Researcher: The target is a Rap1a/Tai family immunity protein from an unclassified Phenylobacterium.

Target sequence: MNWLVMLATGVISTSPVPDLRGFLDGQQLHEHCWPDPADDLADLRSALCLGYVVGSADQILAAEAGARPQLRTFCPPANVTAEDLRGAAVAFLARHPEARGAAASTVMAAALADGFGCDRANPGID

Starting minibinder sequence: DFSFDEVDLNDPEFKDFVRRNAEEIRRVNEELNGGPSDLYGGFAAQFKALAAAMYAREKRRRQ

Modelled complex:
Amino acid sequence: MNWLVMLATGVISTSPVPDLRGFLDGQQLHEHCWPDPADDLADLRSALCLGYVVGSADQILAAEAGARPQLRTFCPPANVTAEDLRGAAVAFLARHPEARGAAASTVMAAALADGFGCDRANPGID
Amino acid sequence: DFSFDEVDLNDPEFKDFVRRNAEEIRRVNEELNGGPSDLYGGFAAQFKALAAAMYAREKRRRQ
């Protein structure tokens, strides 16, 4: 029996609603965004980090574009950079080591809300 | 550290590099992530950023 042939013929996923759990977790996100500088692969890990944080920010902005202002969570300045987003992710994971077991997408939503919150859009709180 | 300024993502030479090396870029992406990438997260952005970093490495190695 050839298990590899079966994989090659069944490449297309037909699952209509995937599990809410992502493939990347907070620990892996931290390793990409705070790599060992002596690691020969540090530049590649850094690239994976920057790609992930920009992709996460874009998805959240798109999802919140139609939301009422009081429901928005991510309000970056117009000049925000990918490095700023990475910094928010690293800072969040340093403050919340328990989050390293969570999905990286969940971590990013929380980290960006924490680092770039819409405080002026929440007038009931000082 | 990698910066998006190192590579012009619209450069035909970069695009040709990606076409020629797509399988290797995907394998490196999955290896560094420790498994298959999240198709509903930032996978497209991760792949592109990794491709750019690998292209930058290749250009430096040739010089």
């Amino acid at each position: 029996m050839n298990w590899l042939v079966m994989l090659a013929t069944g490449v297309i996923s037909t699952s209509p609603v995937p599990d809410l759990r992502g493939f990347l977790d907070g620990q892996q996100l931290h390793e990409h965004c705070w790599p060992d500088p002596a690691d020969d692969l540090a530049d590649l890990r850094s690239a994976l980090c920057l790609g992930y944080v920009v992709g996460s920010a874009d998805q959240i902005l798109a999802a919140e574009a139609g939301a009422r202002p009081q429901l928005r969570t991510f309000c970056p300045p117009a000049n925000v950079t990918a490095e700023d987003l990475r910094g928010a992710a690293v800072a969040f994971l340093a403050r919340h080591p328990e989050a390293r077991g969570a999905a990286a997408s969940t971590v990013m939503a929380a980290a960006l809300a924490d680092g770039f919150g819409c405080d002026r859009a929440n007038p009931g709180i000082d | 550290d990698f910066s998006f300024d190192e590579v012009d993502l619209n450069d035909p030479e970069f695009k040709d590099f990606v076409r020629r090396n797509a399988e290797e870029i995907r394998r490196v992406n999955e290896e560094l992530n420790g498994g298959p990438s999240d198709l509903y997260g930032g996978f497209a952005a991760q792949f592109k950023a990794l491709a750019a970093a690998m292209y930058a490495r290749e250009k430096r190695r040739r010089q």

Modeller: All structures and binding outcomes here are computed predictions, not measurements.

Researcher: In the binder, loop residue F2 rests on target A47, and L32 in helix 1 lies against target L44 and L48. What does F2N/L32I do?

Modeller: Predicted affinity decreases, and the model finds no reliable bound arrangement. Losing the aromatic ring or moving the branch in the leucine side chain could spoil the packing, but the two effects cannot be separated.

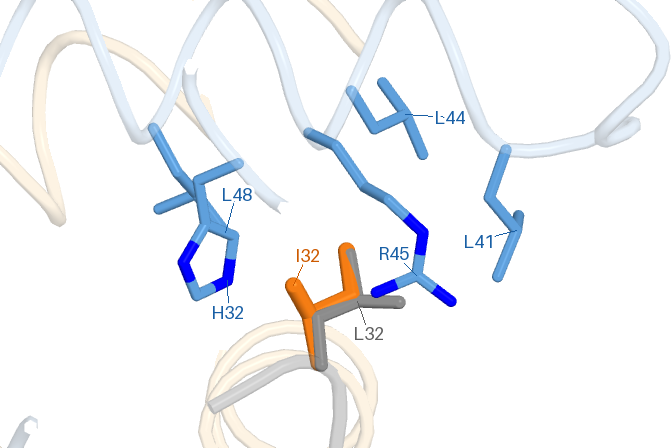
L32I, with the old side chain in gray, the new one in orange, and target H32, L41, L44, R45 and L48 in blue. In every panel, a dashed line is a polar contact in that particular model; only those that persist from model to model count as bonds in the text.

Researcher: How about F2W/D38M? It enlarges the ring beside target A47 and replaces a loop aspartate that touches target F23.

Modeller: This variant is less likely to bind, by the model, and its placement is uncertain. Extra hydrophobic bulk is apparently not enough, though either mutation could be responsible.

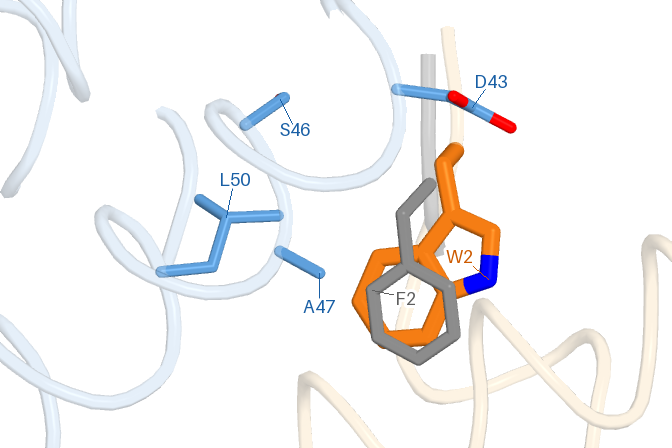
F2W beside target D43, S46, A47 and L50.

Researcher: Binder R57, in helix 2, forms a salt bridge with target D43, hydrogen bonds to the backbone of D40 and leans on L44. What happens with R57V?

Modeller: It brings a predicted loss, with no dependable pose. Valine is short and uncharged, so it presumably gives up both polar interactions.

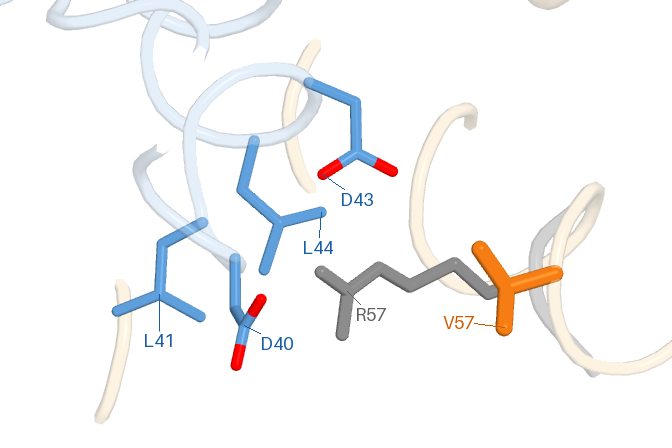
R57V laid onto the earlier design's pose, with target D40, L41, D43 and L44.

Researcher: And R57I, with a slightly larger side chain facing the same target residues?

Modeller: The predicted effect is again negative, and the pose unresolved. Another carbon probably cannot substitute for arginine's charge and reach.

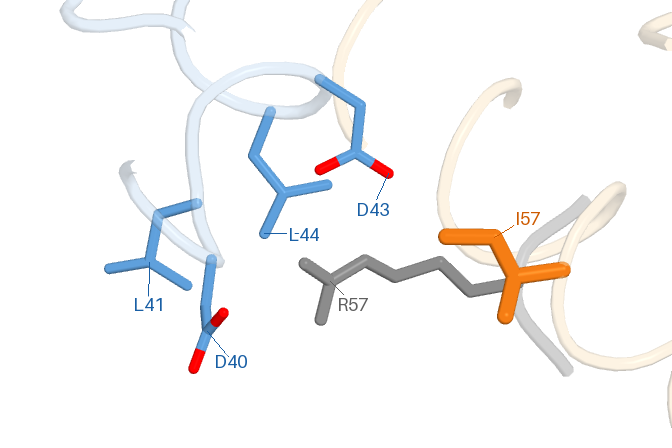
R57I laid onto the earlier design's pose, near target D40, L41, D43 and L44.

Researcher: F2N/Y40W removes the ring on target A47 and enlarges a loop tyrosine that grazes target Q59. How does it fare?

Modeller: Predicted affinity decreases, with no trustworthy contacts to inspect. Both variants containing F2N lose ground, which hints that the ring matters, but neither isolates it.

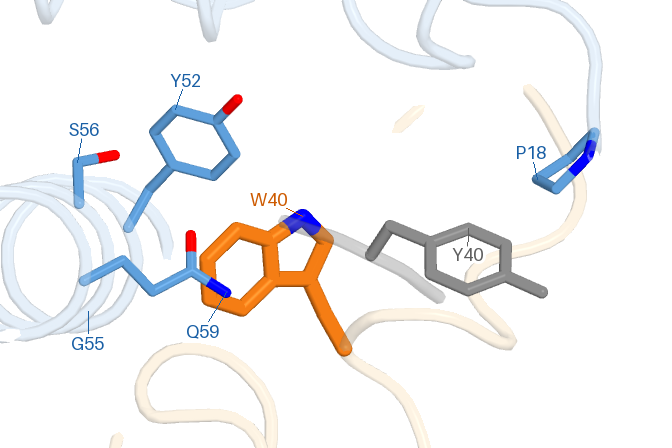
Y40W laid onto the earlier design's pose, with target P18, Y52, G55, S56 and Q59.

Researcher: What about D38M/A49L? Binder D38 touches target F23, and A49 in helix 2 sits against target A47.

Modeller: That is a predicted loss, and the model cannot place the binder with confidence. Leucine may be too large where the helices meet, although the methionine could also contribute.

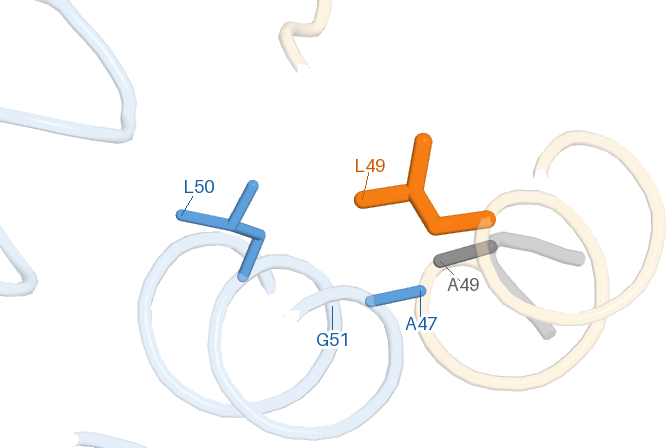
A49L facing target A47, L50 and G51.

Researcher: Binder A53, a turn further along helix 2, only brushes target D43, L44 and A47. What does A53V give?

Modeller: A binder less likely to bind, by the model, with no settled pose. Valine's branch may crowd the gap, and it also suits a helix less well than alanine. The starting sequence remains the working design.

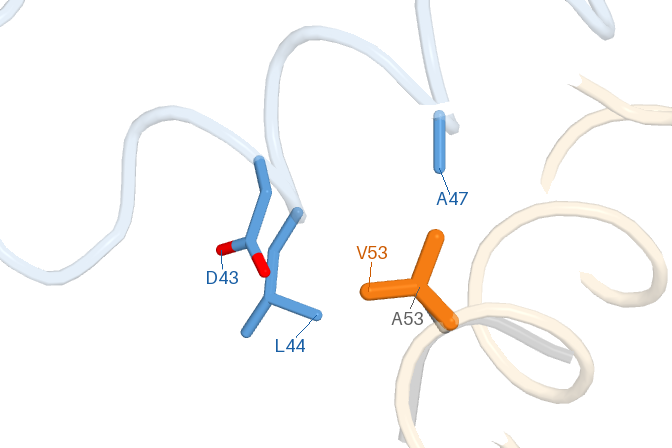
A53V among target D43, L44 and A47.

Researcher: Binder G42, early in helix 2, makes faint contact with target G51 and G55. What is the effect of G42P?

Modeller: A large predicted gain, and this becomes the working design. The proline nestles against target Y52, G55 and S56, while neighbouring binder F43 gains packing on target L24 and Y52. Proline is often accepted in the first turn of a helix. Here it probably both supplies nonpolar surface and stiffens a flexible backbone, helping to position F43.

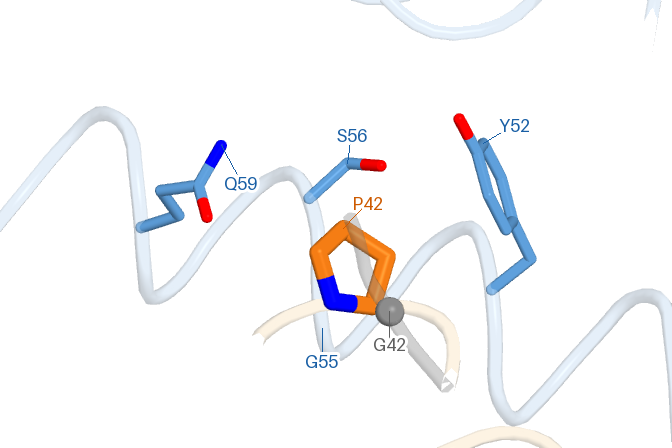
G42P with target Y52, G55, S56 and Q59.

Researcher: With P42 in place, what does L32F do to the helix 1 contact with target L44 and L48?

Modeller: Predicted affinity decreases sharply. The phenylalanine keeps those partners and also reaches target L41 and R45, so the contacts alone do not explain the loss. Perhaps the rigid ring fits this surface less comfortably than leucine.

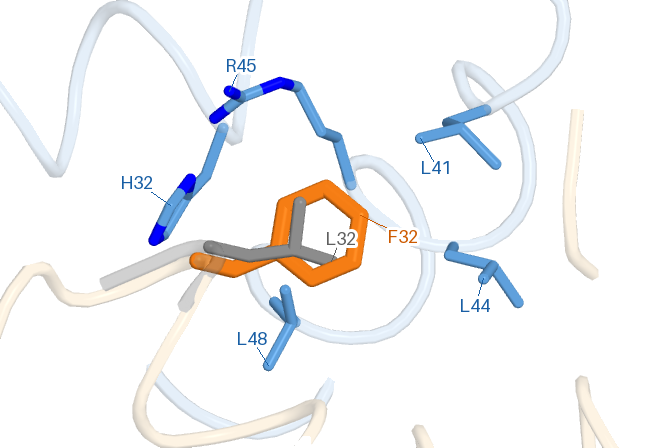
L32F beside target H32, L41, L44, R45 and L48.

Researcher: Binder loop residue F4 lies on target L50 and A82, and P42 on target Y52, G55 and S56. How does F4L/P42N compare?

Modeller: The predicted effect is strongly negative. Binder L4 keeps target L50 but loses A82. Binder N42 still touches target Y52 and G55, and hydrogen bonds to Q59 and to the side chain and backbone of S56, yet binder F43 loses its packing on target L24 and Y52. The new hydrogen bonds may not repay the lost packing and the cost of taking polar groups out of water. Neither mutation can be blamed alone.

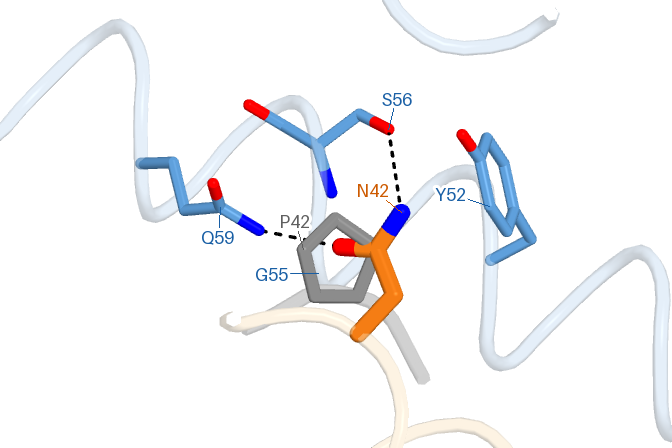
P42N with target Y52, G55, S56 and Q59.

Researcher: D1N/S37V changes two loop residues. Binder D1 skims target S46, and S37 has no consistent partner. What follows?

Modeller: Predicted affinity increases, and both mutations join the working design. Binder N1 still only skims S46, but V37 now packs against target F23. Binder L32 adds contacts with target L41 and R45, while binder Q46 loses its hydrogen bond to the backbone of target L48. The new nonpolar contacts could explain the gain, as could removing a negative charge.

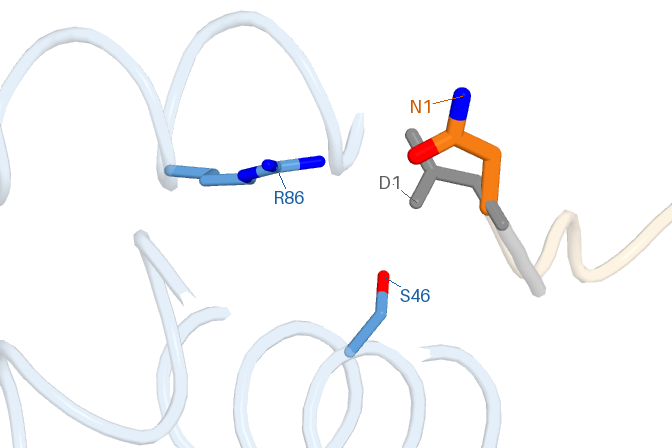
D1N near target S46 and R86.

Researcher: What about A49L/R57E, changing the alanine on target A47 and the arginine that engages target D40, D43 and L44?

Modeller: The variant is far less likely to bind, by the model, and no credible pose emerges. Glutamate would probably repel the target's aspartates, and leucine may crowd A47. Their separate shares are unknown.

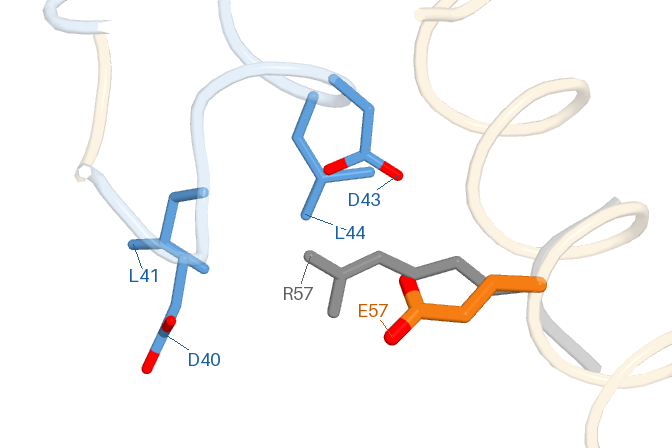
R57E laid onto the earlier design's pose, with target D40, L41, D43 and L44.

Researcher: In the working design, F2 rests on target S46 and A47. What does F2H do on its own?

Modeller: It gives a predicted loss. Histidine holds no steady contact with the target, and binder F4 loses target A82 as well. The more polar ring seems less able to hold this end of the binder down.

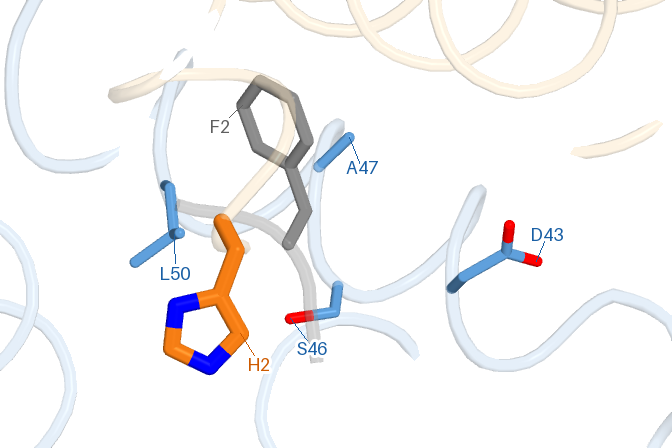
F2H beside target D43, S46, A47 and L50.

Researcher: Binder R57 still meets target D40, D43 and L44. How does R57I behave in this background?

Modeller: Predicted affinity decreases greatly. Isoleucine merely grazes L44, the hydrogen bond and salt bridge are gone, and binder R60 also loses its salt bridge to target D43. This suggests that R57 secures the whole charged end of the interface, consistent with the other replacements tried there.

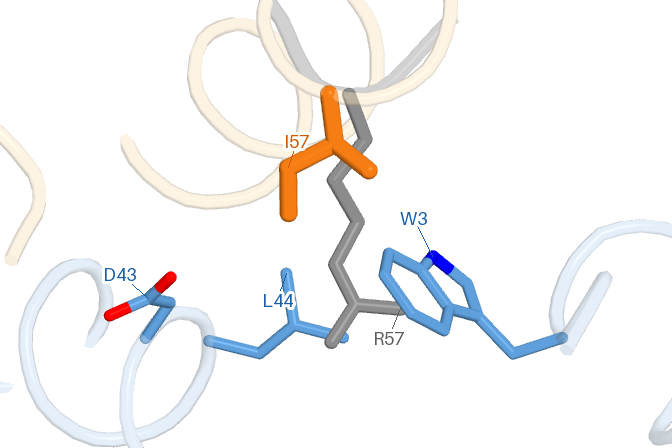
R57I with the old binder laid onto the new pose, showing target W3, D43 and L44.

Researcher: Binder D38 sits in the loop between the helices, against target F23. What comes of D38P?

Modeller: The predicted effect is positive, so P38 is carried into the working design. Proline keeps the contact with F23, although binder V37 loses its own. A nonpolar ring may suit that aromatic neighbour better than a carboxylate, and may steady the loop. The earlier D38M variants carried other mutations, so they cannot tell us whether nonpolar character alone would do.

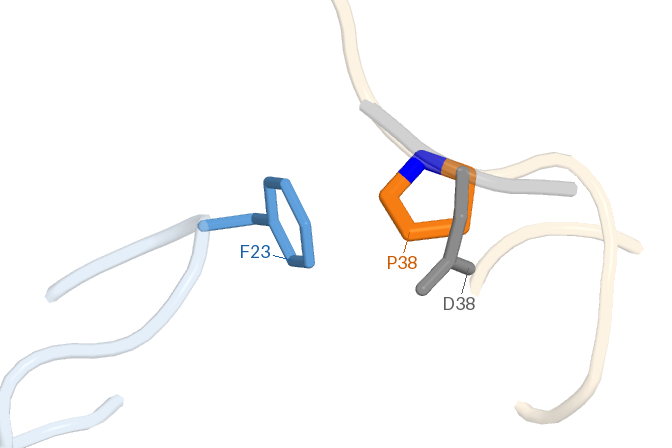
D38P beside target F23.

Researcher: Binder A45, in helix 2, lies against target G51. What about A45S?

Modeller: Predicted affinity is essentially unchanged, and the working design keeps alanine. Serine makes the same contact. It is probably small enough to fit, with no evident benefit from its hydroxyl.

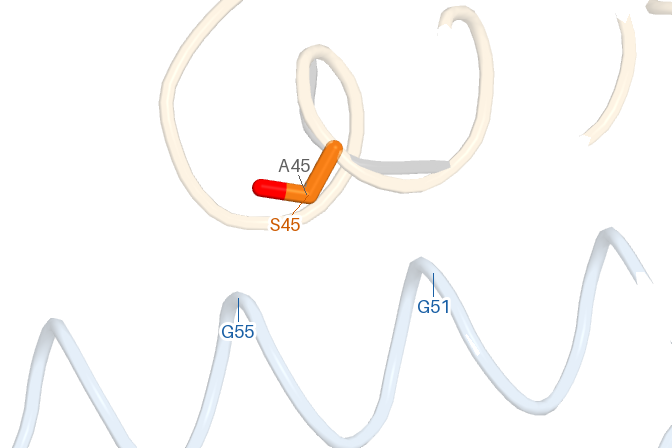
A45S facing target G51 and G55.

Researcher: And N1S, at the binder's tip, where asparagine lightly touches target S46?

Modeller: The variant is about as likely to bind, by the model, so N1 stays. Serine brushes target S46 and E83, and binder N33 picks up packing on target L24. The tip seems too loosely engaged for this swap to matter.

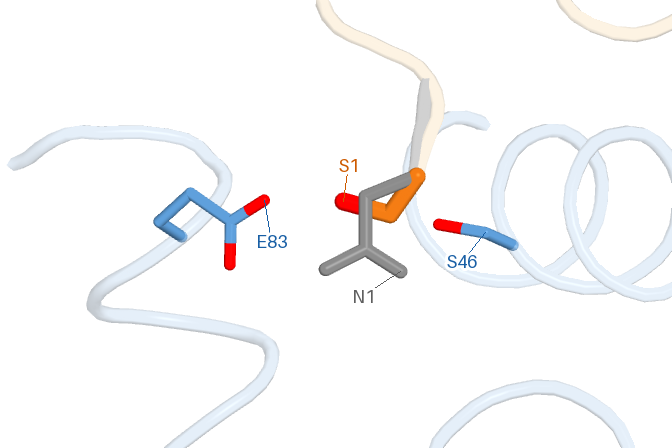
N1S near target S46 and E83.

Researcher: Binder Q46, in helix 2, packs against target L48 and Y52. What does Q46L change?

Modeller: The predicted effect is neutral, and glutamine is retained. Leucine keeps both partners. Binder F2 gains packing and a backbone hydrogen bond with target S46, and binder L32 a backbone hydrogen bond with target R45, without a net benefit. Position 46 probably contributes mainly through packing, which either side chain can supply.

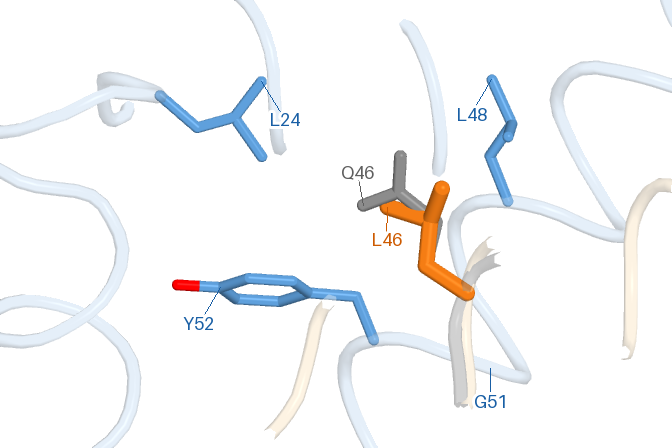
Q46L among target L24, L48, G51 and Y52.

Researcher: Which design ranks best overall?

Modeller: The one carrying D1N/S37V/D38P/G42P. By the model it is far more likely to bind than the start, and its interface is predicted with confidence.

Its sequence is: NFSFDEVDLNDPEFKDFVRRNAEEIRRVNEELNGGPVPLYGPFAAQFKALAAAMYAREKRRRQ

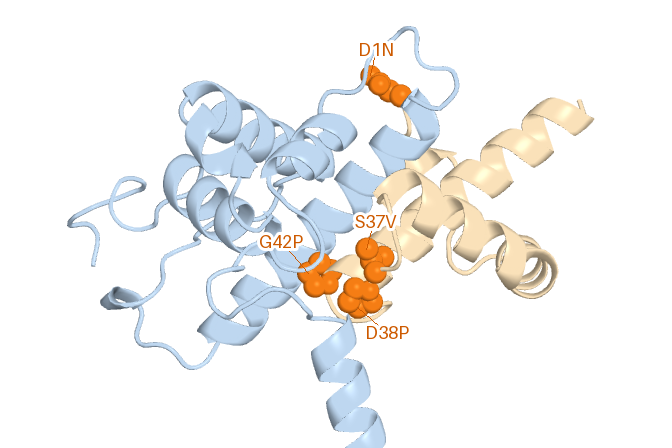
The whole final complex, with the target in pale blue, the binder in pale orange and the side chains that differ from the start as orange spheres.

Researcher: So what does this target want from a binder?

Modeller: The predictions favor a closely fitted helix 2. Binder P42 covers target Y52, G55, S56 and Q59, beside an aromatic F43 on target F23, L24 and Y52. Small residues suit the middle of the helix: alanine or serine at 45 over target G51, alanine at 53, and probably alanine at 49 over target A47. Glutamine and leucine serve about equally at binder position 46. At the far end, binder R57 and R60 supply long, positive side chains for target D43.

Around that helix, the favored design uses F2 and F4 to cover target A47, L50 and A82, and P38 to meet target F23. Binder L32, L50 and M54 pack around target L44, while binder N33 hydrogen bonds to target Q28 and H32, though of these only L32 is varied here.

The predictions argue against short hydrophobic or acidic residues at binder position 57, histidine at 2, phenylalanine at 32 and valine at 53. They also give no automatic reward for extra contacts or hydrogen bonds, and appear to favor snug nonpolar packing, a restrained backbone and matching charge.